Designing a minibinder against a peptidase M23 domain-containing protein

A tyrosine in a loop near the target's C-terminus was the landmark of this site, with several side chains of the starting binder gathered around it. The target was a peptidase M23 domain-containing protein, and the binder was a helical miniprotein of 94 residues. All structures and binding effects described here were predicted by computation, not measured in a laboratory.

Target sequence: MYYPLCLNGVNIYPLFGNFLKGRPYIFDFSSNNPKTLEYPLFDFKQFNTMVFEELDASSLQWGIGKYLEERKNLLRAYPNIIEEQRYYHLGLDIIVPFNTPMYSPMDAEVYKTGKETTVGNYGGYIVLKHDINGVVFYSFYGHLKTPHLVNAGDHIKAGQKFAHIGEESDSGGWFCHVHLQILTQEAIDDGYIDWGYISPELLPKVEKYFPSPYFLFKY

Starting binder sequence: GKEERKRRVEELIRYIRKKLPEFEKIAKEYKKKYPNSPKVQKTGNIVLDNIDHLRFDIEVSDQEGAAHPFARHLQEIENLMEELEEIVKKEGLK

That tyrosine was Y214, and binder H53, F56 and D57 lay against it from helix 2. Along the same helix, I46 and N50 met target N8, while V60 rested on target I64 and L92. The following loop ran beside target Y67 and L68, and helix 3 reached target E207 and L5. Each mutant was compared with the parent sequence, meaning the best design up to that point.

1. Bearing the D57->K/R72->S swaps, the binder was predicted to bind the target less strongly. In the parent sequence, D57 lay against target Y214 and R72 formed a salt bridge with target E207. The mutant could not be placed reliably, so its contacts were unknown. Serine cannot supply arginine's positive charge, which made the loss of that bridge a plausible cost, but the two swaps were not separated.

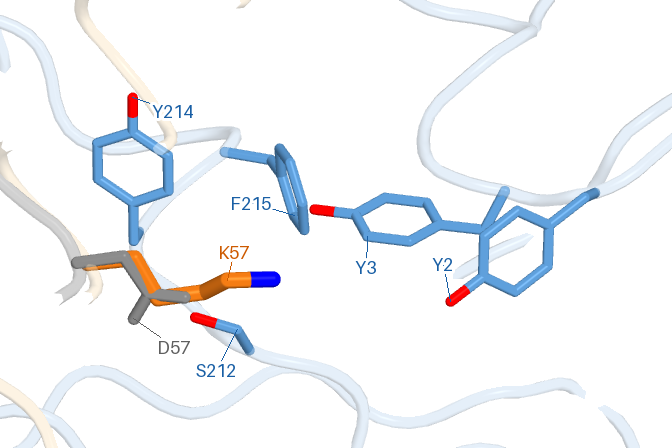
The binder's D57->K swap near target S212, Y214 and F215, with the old side chain in gray, the new one in orange and target residues in blue. Only one of the repeated predictions is pictured each time, with dashes for its possible hydrogen bonds; the text follows the consensus of the predictions, so the two can differ.

2. For the binder carrying P69->K, the modelled association was disfavored relative to the parent sequence. P69, in helix 3, had rested on target E207. Although lysine might seem a natural partner for that glutamate, no dependable bound arrangement emerged. The position may have suited a compact nonpolar side chain better than a long, charged one.

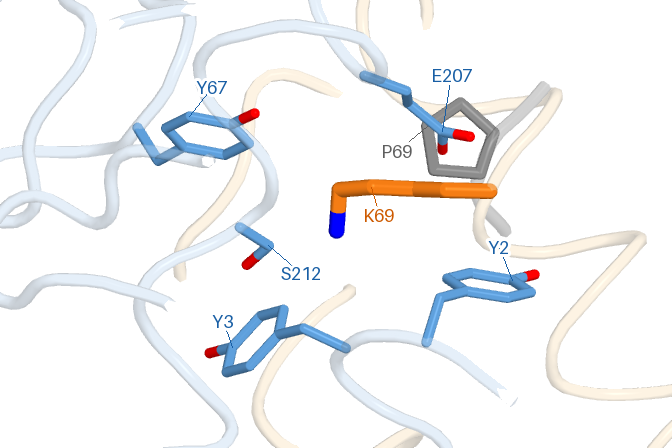
The binder's P69->K swap, with target Y67, E207 and S212.

3. In the presence of S61->Y, predicted binding appeared diminished. The small serine sat in the loop after helix 2, against target Y67. The model left the mutant's position uncertain and so gave no evidence of stacking between the two tyrosines. An aromatic ring was perhaps too bulky where the chains ran so close.

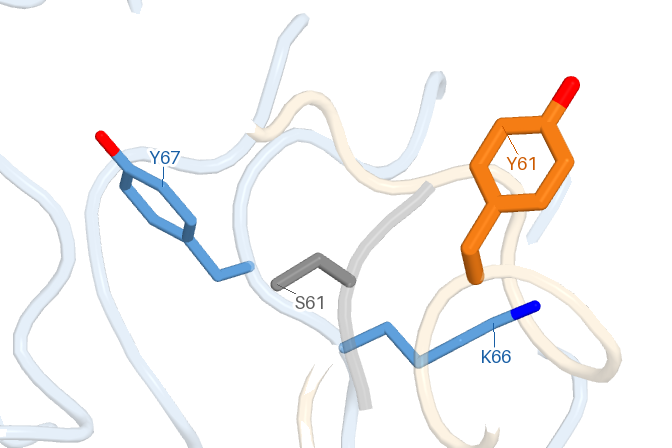
The binder's S61->Y swap, laid onto the earlier design's pose beside target K66 and Y67.

4. Bearing V60->N, the binder was expected to hold the target less strongly. V60 had nestled against I64 and L92, both in target strands, while its backbone hydrogen-bonded to that of target Y67. No trustworthy placement was found for the mutant. Asparagine is similar in size but polar, and these hydrocarbon neighbors probably offered its amide nothing in exchange for the water it would shed.

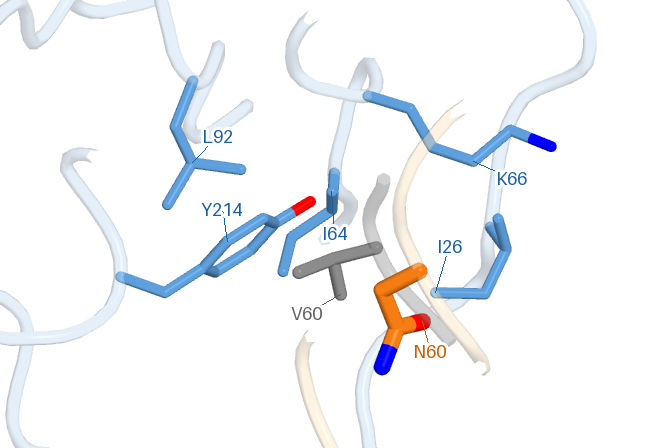
The binder's V60->N swap among target I26, I64 and L92.

5. For the binder carrying H53->K, the computed association was favored over the parent sequence. H53 had leaned on target Y214. K53 lay against both Y214 and F215 of the target, and its backbone formed a hydrogen bond to Y214. Lysine's flexible chain may have accommodated these aromatic rings more easily than the rigid histidine did. The swap was carried forward.

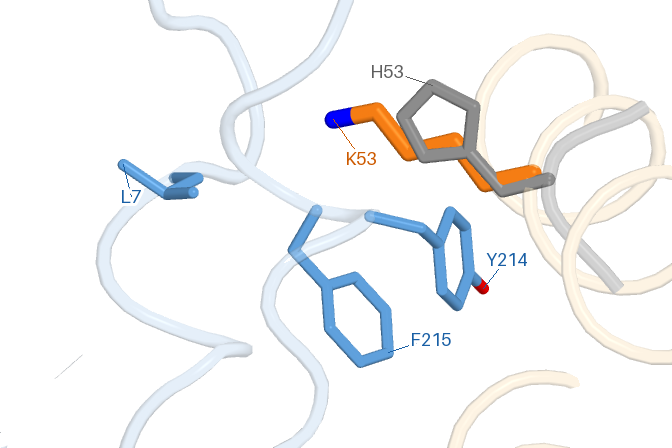
The binder's H53->K swap, with target L7, Y214 and F215.

6. In the presence of S61->D/R72->T, modelled binding appeared greatly diminished. Binder S61 had touched target Y67, while R72 had lain on target Y2 and paired with E207. The mutant's contacts could not be assigned with confidence. Removing a positive charge and adding a negative one may have been costly near the target's glutamates, though neither swap could be blamed alone.

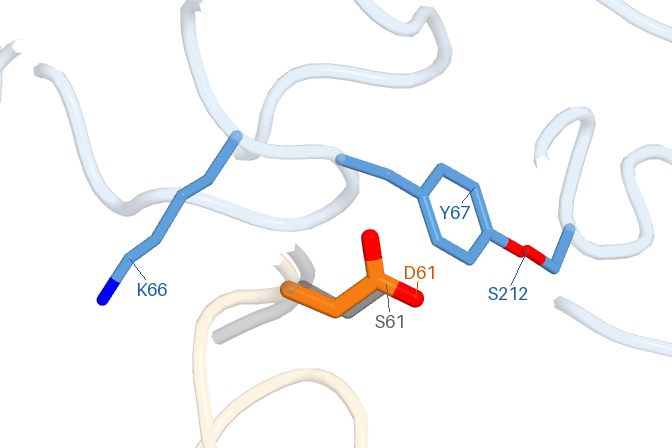
The binder's S61->D swap, with target K66, Y67 and S212.

7. Bearing E59->F, the binder was predicted to bind far less strongly. E59, late in helix 2, had only grazed target I26 and K66, and the mutant had no reliable bound structure. Such slight contacts did not explain so large a loss.

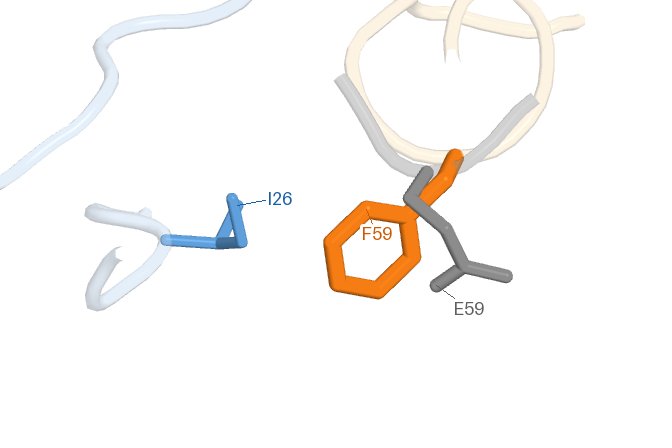
The binder's E59->F swap beside target I26.

8. For the binder carrying G65->S/P69->I, the predicted association was strongly favored over the parent sequence. G65, early in helix 3, had scarcely reached target L68, whereas S65 hydrogen-bonded to its backbone and lay against target L68 and Y88. I69 kept the proline's contact with target E207. Elsewhere, binder R72 gained packing on E207 and left target Y2, D57 drew back from target Y214, and H68 lost its hydrogen bond to E207. Glycine and proline both tend to destabilize helices, so a steadier helix 3 may have contributed alongside the new contacts. Both swaps were kept, their separate shares unknown.

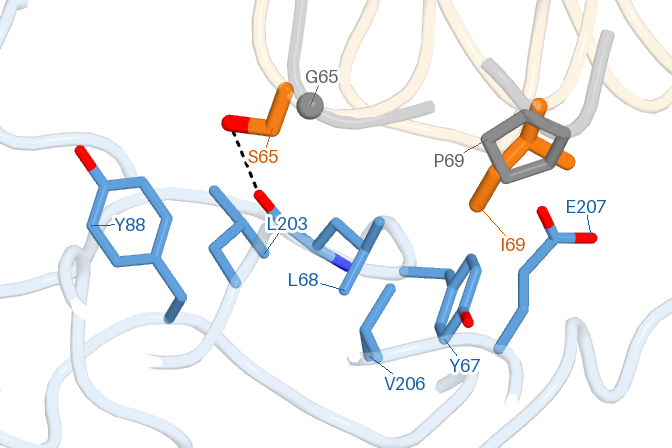
The binder's G65->S/P69->I swaps, with target Y67, L68, Y88 and E207.

9. In the presence of F56->I/I69->K, computed binding appeared diminished. F56 had spanned target P24, Y214 and Y219, but the smaller I56 reached only Y214. K69 retained target E207 and added Y67 and S212, while binder I46, S65 and R72 lost packing on target G9, Y88 and E207, respectively. Reduced aromatic coverage was one likely cost, and the lysine, already unfavorable in mutant 2, was another.

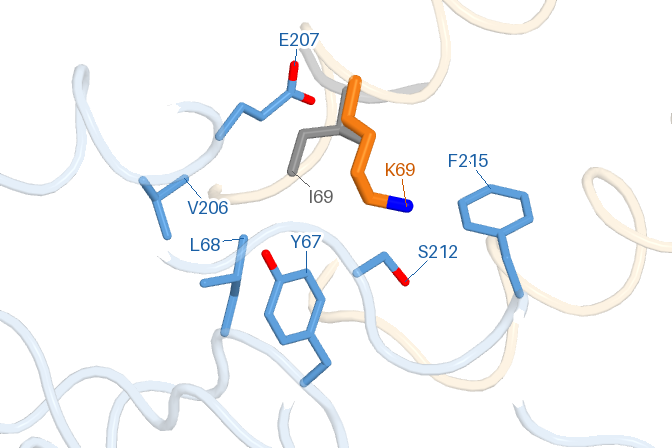
The binder's I69->K swap, with target Y67, E207 and S212.

10. Bearing I46->V/D57->H, the binder was predicted to bind with essentially unchanged strength. The shorter V46 kept target N8 but lost G9. Where D57 had only brushed target S212 and Y214, H57 hydrogen-bonded to the first and rested on the second. The effects may have been small or may have cancelled, and neither swap was retained.

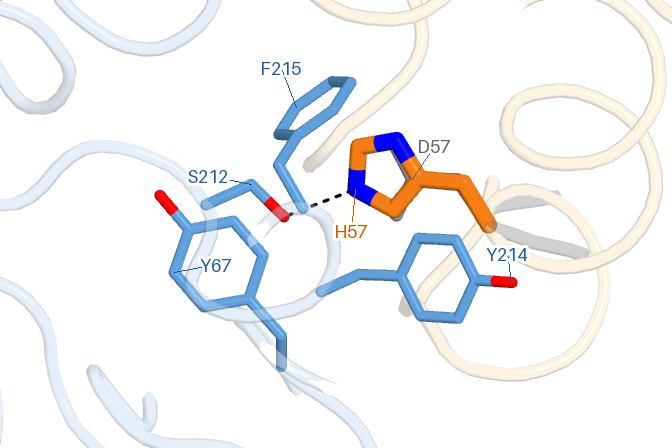
The binder's D57->H swap, with target Y67, S212 and Y214.

11. For the binder carrying E76->D, the modelled association was on par with the parent sequence. E76, in helix 3, had hydrogen-bonded to target Y2 and touched L5. Aspartate, one carbon shorter, kept only the L5 contact, which suggested that the hydrogen bond was worth little. Glutamate stayed.

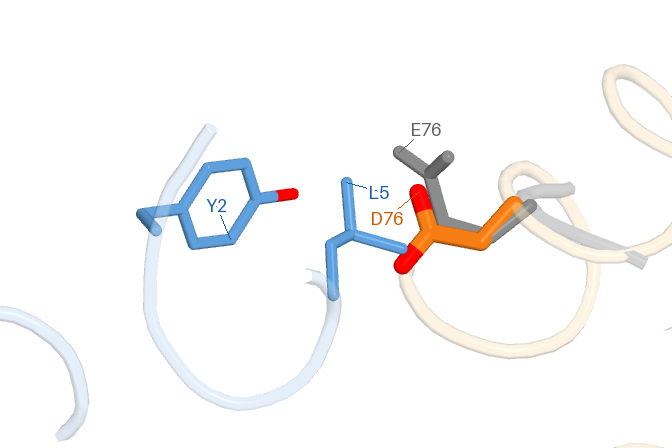
The binder's E76->D swap beside target Y2 and L5.

12. In the presence of D57->G, predicted binding appeared greatly enhanced. D57 had made only glancing contact with target S212 and Y214, and G57 merely skimmed Y214. The gains lay elsewhere: binder K53 hydrogen-bonded to the backbone of target F215, and binder H68 gained packing and a hydrogen bond with target E207. In exchange, F56 left target P24, D62 left target E69, and S65 lost its bond to the target's L68 backbone. Since histidine had brought no net gain in mutant 10, the benefit plausibly came from making room for the chains to settle, more than from removing a charge. The glycine was carried forward.

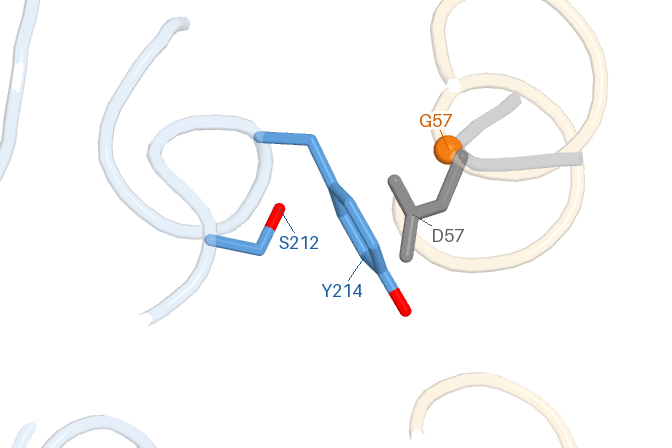
The binder's D57->G swap beside target S212 and Y214.

13. Bearing I46->V/K53->S, the binder was expected to bind about as strongly as the parent sequence. V46 again kept target N8 and lost G9. S53 gave up the lysine's packing and hydrogen bond, and only grazed target Y214, F215 and K218. The lysine's contacts thus seemed dispensable in this background, and the gain in mutant 5 may have owed more to removing histidine. Neither swap was kept.

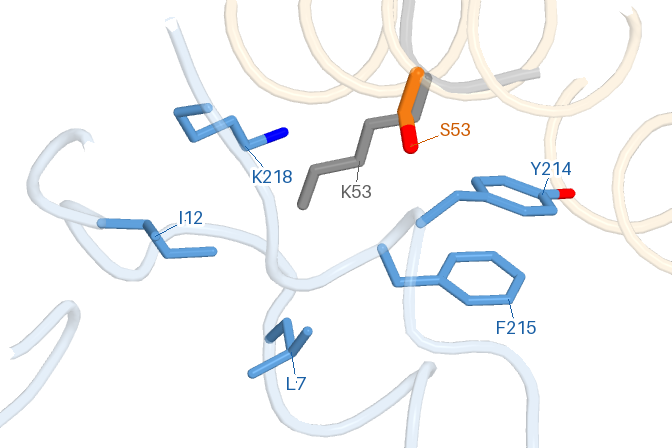
The binder's K53->S swap, with target Y214, F215 and K218.

14. For the binder carrying E76->A, the computed association was level with the parent sequence. Glutamate had rested on target L5, which alanine hardly reached. Together with the aspartate mutant, this implied that neither length nor charge mattered much here. The parent sequence was retained.

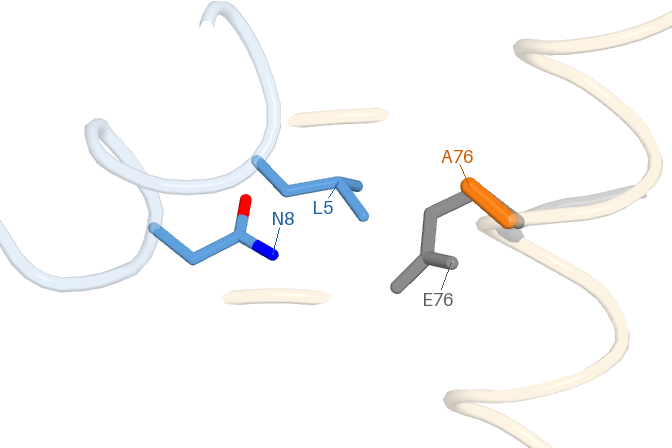
The binder's E76->A swap beside target L5 and N8.

15. In the presence of S61->Q, modelled binding appeared diminished. Q61 preserved the serine's contact with target Y67, added one with Y214 and hydrogen-bonded to S212, but binder I69 lost its hold on target Y214. The longer side chain may have made its contacts at a neighbor's expense, consistent with the losses in every mutant that enlarged this serine.

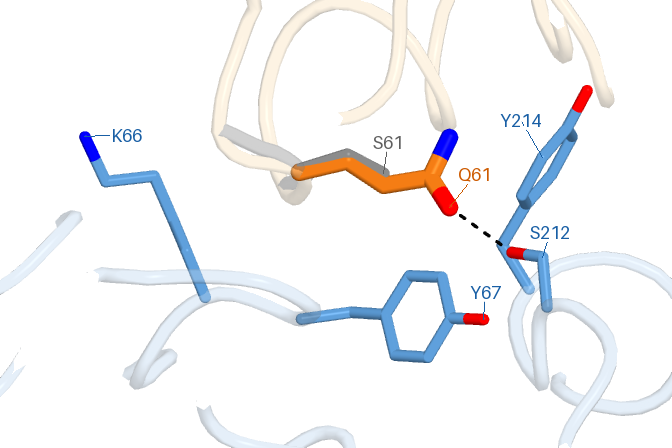
The binder's S61->Q swap, with target Y67, S212 and Y214.

The best design overall was mutant 12, which carried H53->K/D57->G/G65->S/P69->I relative to the start. It was predicted to bind far more strongly than the starting binder, and its interface was modelled with confidence.

Final binder sequence: GKEERKRRVEELIRYIRKKLPEFEKIAKEYKKKYPNSPKVQKTGNIVLDNIDKLRFGIEVSDQESAAHIFARHLQEIENLMEELEEIVKKEGLK

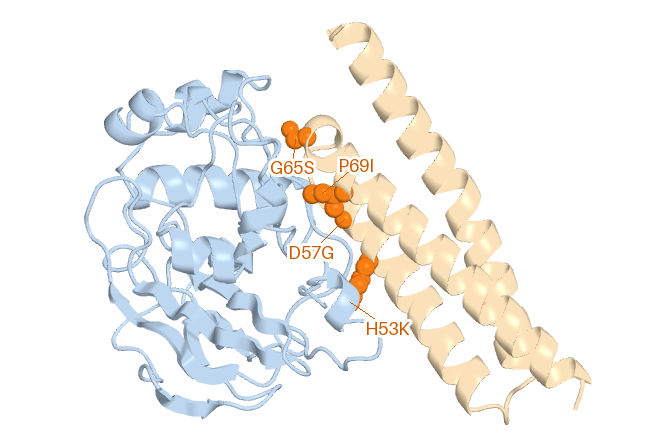
The whole final complex, with the target in pale blue, the binder in pale orange and the side chains that differ from the start as orange spheres.

Taken together, the predictions favored a binder that surrounded target Y214 without crowding it. Binder K53, F56, I69, F70 and H73 all lay against that tyrosine, with the aromatic F56 also reaching target W62, F217 and Y219. A nonpolar valine at binder position 60 suited target I64 and L92, and the backbones of V60 and D62 paired with that of target Y67. Target E207 received a hydrogen bond from H68 and a salt bridge from R72, while I46 and N50 held target N8. The case for an aromatic residue at 56 and a positive charge at 72 rested on contacts and double swaps only.

Along the binder, the predictions also favored glycine at 57, a small serine at 61, lysine over histidine at 53, and serine at 65 together with isoleucine at 69. Shorter side chains were tolerated at 46, 53 and 76. The changes to avoid, by the same predictions, were a polar residue at 60, larger residues at 61, lysine at 69 and phenylalanine in place of E59.